# Side-chain substitutions in a minibinder against an Arcobacteraceae lipocalin

The target is a lipocalin/cytosolic fatty-acid binding domain-containing protein from Arcobacteraceae, and the binder is an 84-residue minibinder. Every structure and outcome here is computed, and nothing has been measured.

Target sequence: MKAIFFIFLFGSILFSKDFIDKVKFSGLWYEIARVENKFQTSCVASSVEYVLEDDGTYNVFNRCFENELNGKLIEYNGFAKLEDNQLYMRYFFIFRSSYNIDYINDYKTAVVANDDYSNLWIMSRAPSINKDELDNILKDLENKMDISKLTFTKLDPKGRYR

Starting binder sequence: MKEYEVNLDNLEGLDVKLSESEKESFKNFISLLVSSYVKKGEGDEETIEADNGSIIQLTYHEESDSITVKIKPPDGQIITIKAS

Computed backbone of the complex, before any changes:
């Protein structure tokens, strides 16, 4: 008798998905680096704040200083939903984008990117990032994109968006 | 370099009523696009395609020293904004 039946527990496959805690992801993130985009060309010291709402979505605050650290503070709002490792963005009832949380380390450092890495941000809770961690992130990204496209703009060492 | 003031008083094509805070946020976003366009110095016209397929066109009008921002959402009417 040779019939051997293996029963796969389908439930265990469903639990293998990446999971980002929306409470731990919330709050202020500083932009350490970005792939340059046509929306941020005049931005330095950029930051994003995800304010968790009662319905489990975020009110999003995008902030930067225009051209220089002493420049005009620019702020605009959006909405976001976080599902698994994907961040779904909406601005002004017009613009919708989705991004993957491609890397996260203890909710202190993150990489957020679209599928082809043509839009990408390296983000940190501090206005700085550990050099060895940055080097490791860049080595990994070299396998996925042209890292010469990354822009590192000035940050305020005091860690405020102003 | 000239700073262009964004005017939202006569929005065309947006059929959603915006609160005053939403208008201020939108004005700031458009102002950032205009500032970036001026800083880049990309001639009389620039076209930006957003991830969702929206098309943004910035056009400089030498005769009036003004900039028109046209936004075509994938599912909506064109929104036209002036800065001068």
């Amino acid at each position: 008798m040779k019939a051997i039946f293996f029963i796969f527990l389908f439930g265990s496959i469903l639990f293998s998905k990446d999971f980002i805690d929306k409470v731990k992801f919330s709050g202020l993130w500083y932009e350490i680096a970005r792939v340059e985009n046509k929306f941020q060309t005049s931005c330095v010291a950029s930051s994003v704040e995800y304010v968790l709402e009662d319905d489990g979505t975020y009110n999003v605050f995008n902030r930067c200083f225009e051209n220089e650290l002493n420049g005009k503070l620019i702020e605009y709002n959006g909405f976001a939903k976080l599902e698994d490792n994907q961040l779904y963005m909406r601005y002004f009832f017009i613009f919708r984008s989705s991004y993957n949380i491609d890397y996260i380390n203890d909710y202190k450092t993150a990489v957020v990117a679209n599928d082809d890495y043509s839009n990408l941000w390296i983000m940190s809770r501090a206005p700085s990032i550990n050099k060895d961690e940055l080097d490791n992130i860049l080595k990994d990204l070299e396998n996925k994109m042209d890292i010469s496209k990354l822009t590192f703009t000035k940050l305020d060492p005091k860690g405020r968006y102003r | 370099m000239k700073e262009y003031e964004v005017n939202l008083d006569n929005l065309e094509g947006l059929d959603v009523k915006l609160s005053e805070s939403e208008k201020e946020s939108f004005k700031n976003f458009i102002s950032l696009l205009v500032s970036s366009y001026v800083k880049k110095g990309e001639g009389d016209e620039e076209t930006i395609e957003a991830d969702n397929g929206s098309i943004i066109q910035l056009t400089y009008h030498e005769e009036s020293d003004s900039i028109t921002v046209k936004i075509k959402p994938p599912d909506g009417q064109i929104i036209t904004i002036k800065a001068s």

The binder sits with its helix and the edge of its sheet against the target. Helix residue Phe29 lies among the target's Phe39, Tyr76, Phe92 and Phe95, while the binder's Ile48, Ala50, Ile56 and Ile71 meet the same aromatic patch from the strands. Hydrogen bonds and a salt bridge line the rim. Each mutant is built on and compared with the current lead, initially this starting design.

Mutant 1. With tyrosine in place of Phe29, valine in place of Leu32 and tyrosine in place of Lys39, predicted binding weakens sharply. In the lead, these helix residues contact, respectively, the target's aromatic patch, its Cys43, Cys64 and Ile74, and its Thr41 and Ser42. The mutant cannot be placed reliably. A buried hydroxyl or the shorter valine may spoil the packing, but the effects cannot be separated.

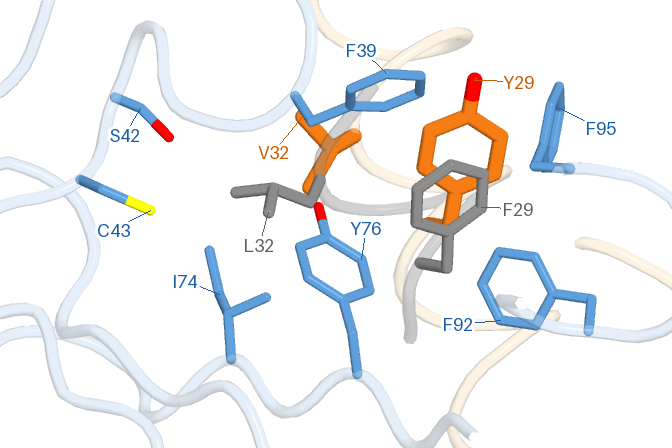
Tyrosine in place of Phe29 and valine in place of Leu32 near the target's Phe39, Cys43, Ile74 and Tyr76, with old side chains gray, new ones orange and target residues blue. These views use one predicted model apiece and draw its polar contacts as dashes; the text goes by what most predictions agree on, which may be fewer bonds.

Mutant 2. Following substitution of aspartate for Asn28, the binder is predicted to bind much more weakly. This helix asparagine hydrogen-bonds to the backbone of the target's Glu75, whereas the mutant has no dependable binding mode. Aspartate has a similar shape, so the likely problem is its negative charge or its inability to donate a hydrogen bond.

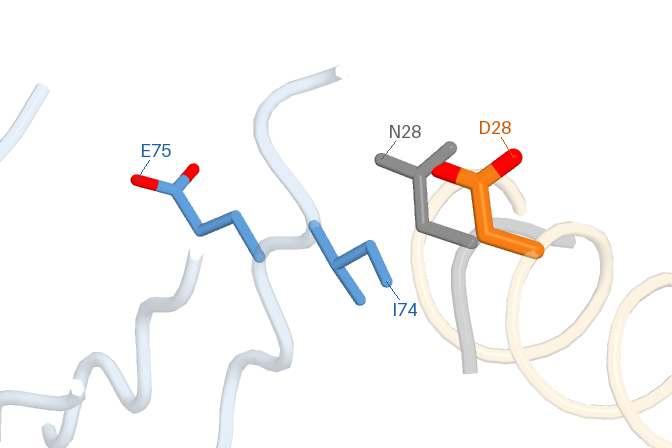
Aspartate in place of Asn28, beside the target's Ile74 and Glu75.

Mutant 3. Given lysine in place of Glu46, the binder is expected to bind less tightly. The glutamate, on the first strand, forms a salt bridge with the target's Lys38. Lysine finds no lasting partner, probably because like charges repel. Contacts appear elsewhere, but the binder's Leu32 also loses the target's Cys43 and Cys64.

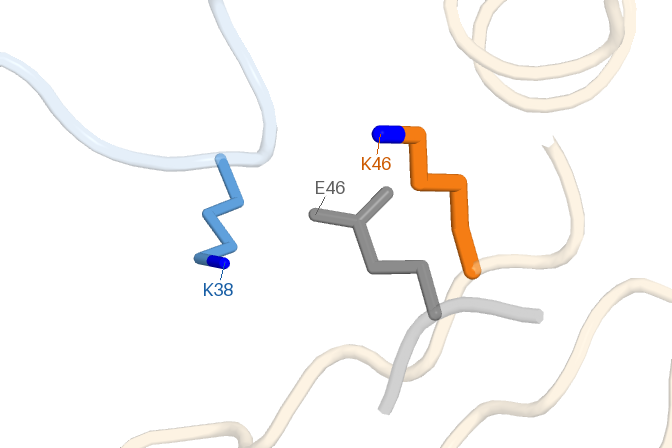
Lysine in place of Glu46, with the target's Lys38.

Mutant 4. With isoleucine in place of Phe26, glutamine in place of Leu32 and glutamate in place of Ser35, modelled binding falls steeply. The original helix residues touch the target's Phe92, its Cys43, Cys64 and Ile74, and its Glu66, respectively. No convincing complex emerges. A polar group at a greasy site and an acid facing an acid are both plausible causes.

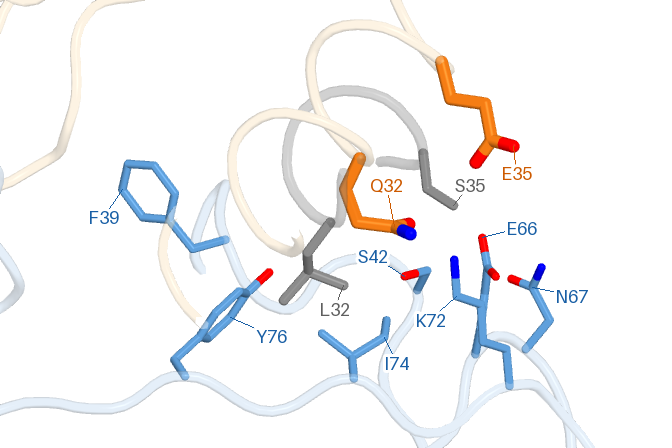
Glutamine in place of Leu32 and glutamate in place of Ser35, near the target's Ser42, Glu66 and Ile74.

Mutant 5. Following substitution of glutamate for Lys17, glutamate for Asp51 and aspartate for Asn52, all in loops, the binder is predicted to bind more strongly. Position 17 stays out of steady contact. The longer Glu51 gives up hydrogen bonds to the target's Ser97 and Tyr99, keeps one to Asn119 and reaches Asn114. Asp52 still rests against the target's Phe95 and Arg96, with its hydrogen bond moving from the backbone of Ile94 to that of Arg96. Negative charge may suit the nearby arginine, though no single substitution can be credited. This mutant becomes the current lead.

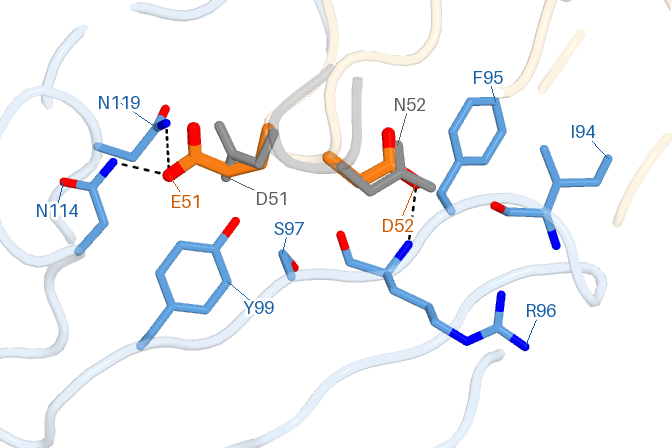
Glutamate in place of Asp51 and aspartate in place of Asn52, with the target's Phe95, Arg96, Ser97, Asn114 and Asn119.

Mutant 6. Given phenylalanine in place of Lys39, leucine in place of Ile48 and phenylalanine in place of Asp52, the binder should bind far less tightly, by prediction. In the lead, Lys39 hydrogen-bonds to the target's Asn67, Ile48 leans on its Lys38 and Phe39, and Asp52 bonds to its Arg96 backbone. The mutant's position is uncertain. Phenylalanine side chains cannot replace those hydrogen bonds, which may contribute.

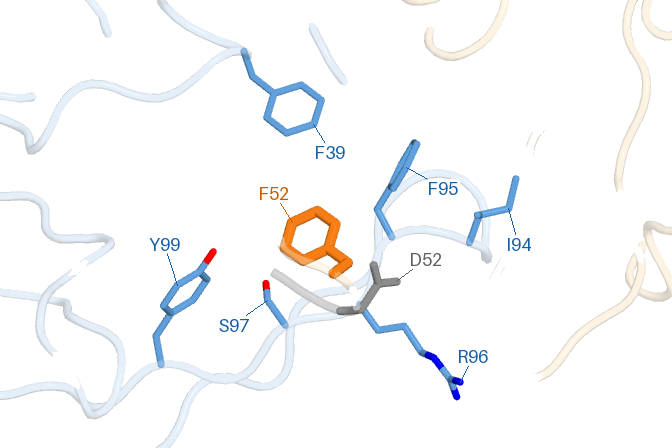
Phenylalanine in place of Asp52, near the target's Phe95, Arg96 and Ser97.

Mutant 7. With methionine in place of Leu33, computed binding weakens greatly. The helix leucine sits against the target's Phe39, but methionine makes no stable contact, and the backbone hydrogen bond from the binder's Thr47 to the target's Lys38 disappears. Both side chains are hydrophobic, so leucine's branched shape appears to matter.

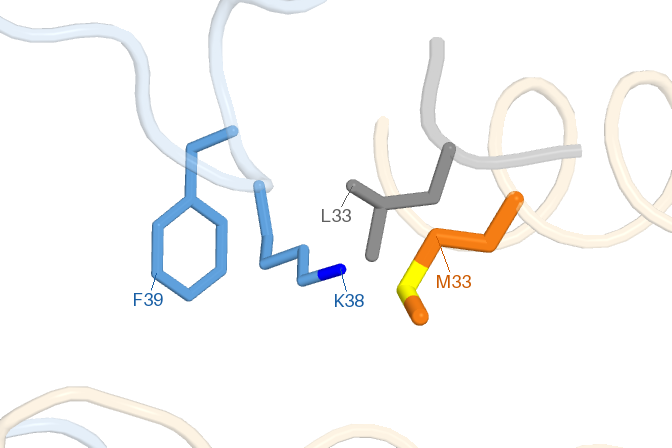
Methionine in place of Leu33, beside the target's Lys38 and Phe39.

Mutant 8. Following substitution of leucine for Pro73, the binder is predicted to bind far more weakly. This loop proline only grazes the target's Ile94, yet the mutant cannot be positioned with confidence. So light a contact does not explain the loss; proline may instead hold the loop in shape.

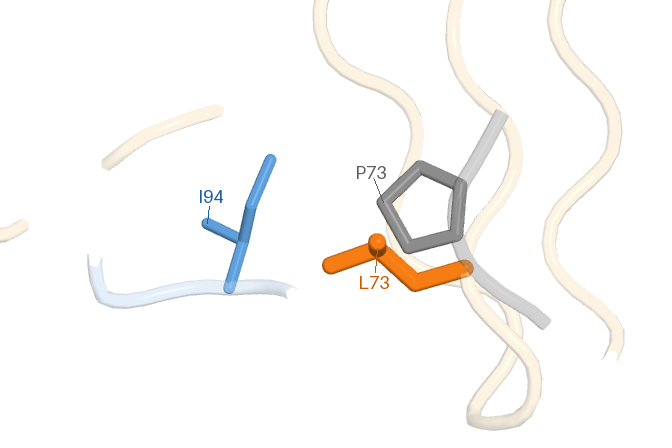
Leucine in place of Pro73, with the target's Ile94.

Mutant 9. Given arginine in place of Lys40, the binder is expected to bind more tightly. The helix lysine merely brushes the target's Thr41. Arginine lies against Lys38 and Thr41, hydrogen-bonding to the backbone of the former and to the latter. The charge is unchanged, so the gain probably comes from the broad guanidinium group and its extra donors. This mutant becomes the current lead.

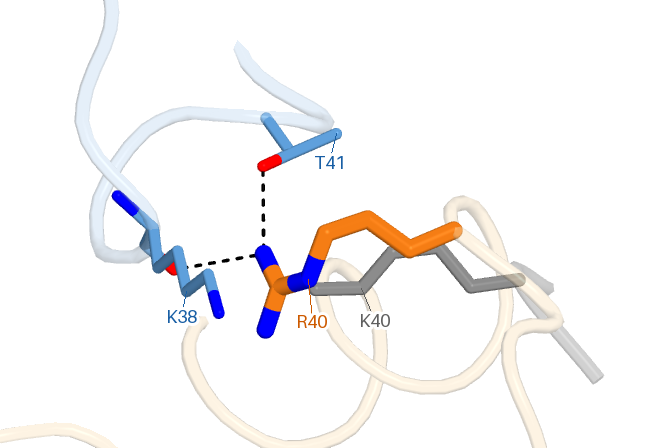
Arginine in place of Lys40, with the target's Lys38 and Thr41.

Mutant 10. With glycine in place of Glu22, predicted binding holds roughly steady. The helix glutamate hardly meets the target's Phe93, and glycine has no consistent contact, suggesting that this side chain contributes little. The current lead stays.

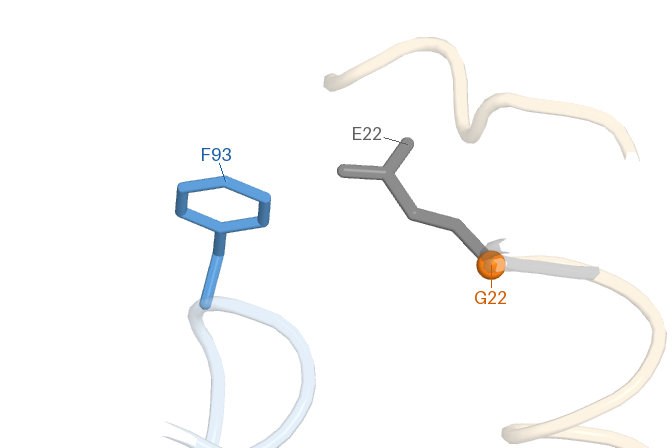
Glycine in place of Glu22, near the target's Phe93.

Mutant 11. Following substitution of tryptophan for Glu22, tyrosine for Phe26 and asparagine for Glu46, the modelled binder binds much more weakly. In the lead, Glu22 skims the target's Phe93, Phe26 contacts its Phe92 and Ile94, and Glu46 pairs with its Lys38. No reliable arrangement is found for the mutant. Losing the salt bridge could hurt, as mutant 3 suggests, and so could crowding by the larger side chains.

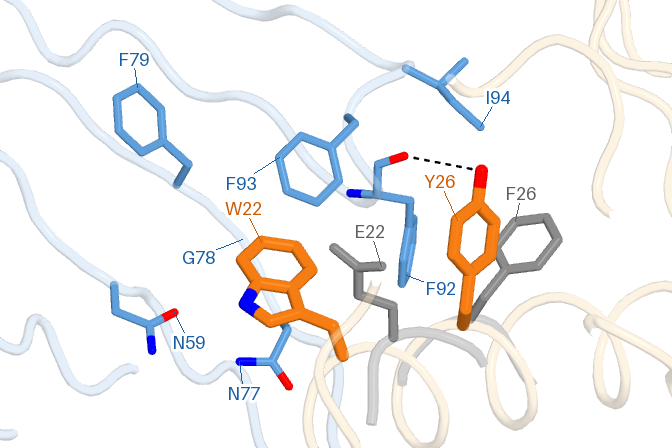
Tryptophan in place of Glu22 and tyrosine in place of Phe26, near the target's Phe92, Phe93 and Ile94.

Mutant 12. Given arginine in place of Lys39, tyrosine in place of Asp52 and glycine in place of Ser54, the binder is expected to bind less tightly. Arginine keeps lysine's contacts with the target's Thr41, Ser42 and Asn67. Tyr52 leaves the target's Phe95 and hydrogen-bonds to its Ser98 instead of the Arg96 backbone. Gly54, on the second strand, also loses Phe95. Thinner packing around that ring may be responsible.

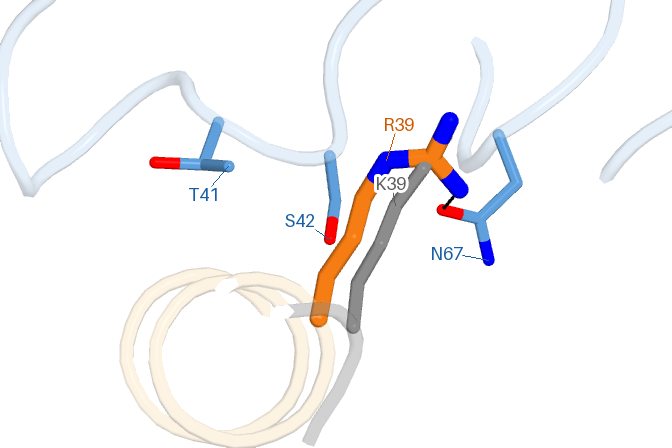
Arginine in place of Lys39, with the target's Thr41, Ser42 and Asn67.

Mutant 13. With glycine in place of Ala50, computed binding is about unchanged. The first strand loses a methyl contact with the target's Phe95, while the binder's Pro73 settles against the target's Ile94. The methyl seems dispensable, but the current lead is retained.

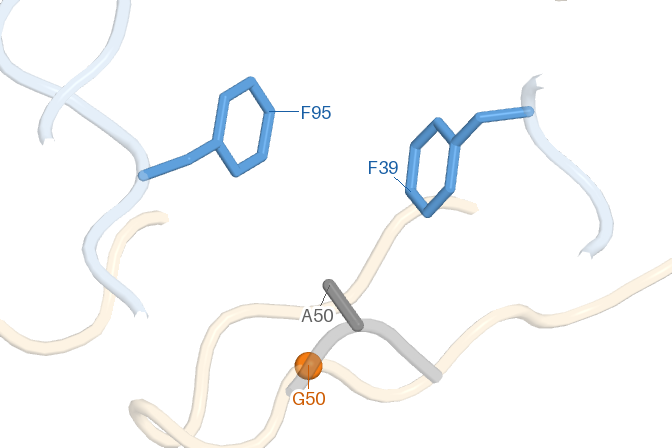
Glycine in place of Ala50, beside the target's Phe39 and Phe95.

Mutant 14. Following substitution of glutamate for Met1, the binder is predicted to bind about as strongly as before. Neither residue at this chain end touches the target consistently, which probably explains the indifference. The substitution is not kept.

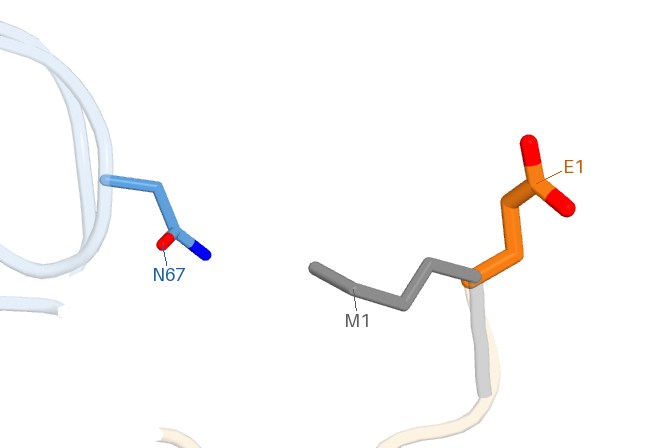
Glutamate in place of Met1, shown with the target's Asn67.

Mutant 15. Given glutamate in place of Phe29, the binder is expected to bind less tightly. The helix phenylalanine contacts the target's Phe39, Tyr76, Phe92 and Phe95, whereas glutamate retains only Tyr76. A charged side chain is probably a poor filling for this hydrophobic hollow.

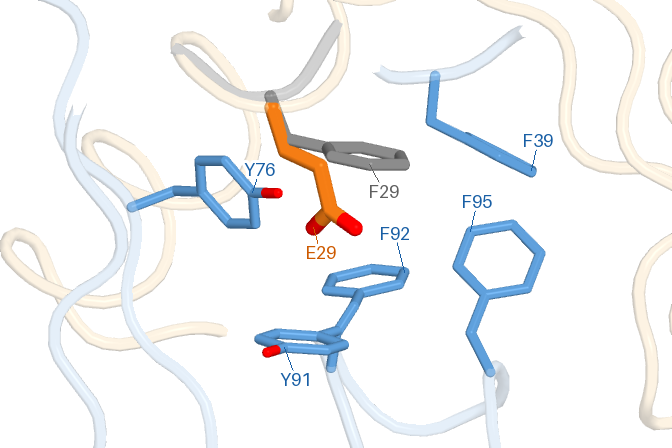
Glutamate in place of Phe29, among the target's Phe39, Tyr76, Phe92 and Phe95.

The best design overall is mutant 9, carrying Glu17, Arg40, Glu51 and Asp52. It is predicted to bind far more strongly than the starting design, and its interface is modelled with confidence.

Final binder sequence: MKEYEVNLDNLEGLDVELSESEKESFKNFISLLVSSYVKRGEGDEETIEAEDGSIIQLTYHEESDSITVKIKPPDGQIITIKAS

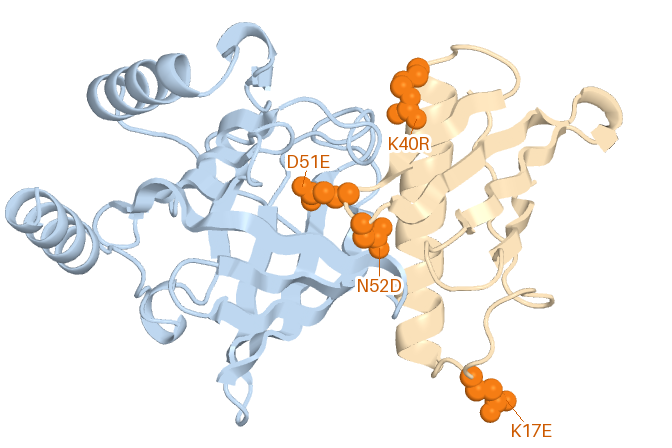
The whole final complex, with the target pale blue, the binder pale orange and side chains that differ from the start as orange spheres.

Against this target, the predictions favor a closely fitted hydrophobic core. The binder's Phe29 and Leu33, supported by Phe26, Ile48, Ile56 and Ile71, cover the target's aromatic patch, while Leu32 covers the target's Cys43, Cys64 and Ile74. At the rim, they favor asparagine at binder position 28 for the target's Glu75 backbone, arginine at 40 for its Lys38 backbone and Thr41, and an acid at 46 for its Lys38 side chain. The binder's Glu51 and Asp52 are favored as part of a group, and Pro73 is worth preserving.

Binder positions 1, 22 and 50 tolerate the single substitutions tried. The predictions argue against negative charge at 28 or 29, positive charge at 46, methionine at 33 and leucine at 73. Aromatic residues at 39 or 52 also look unpromising, although they appear only alongside other substitutions.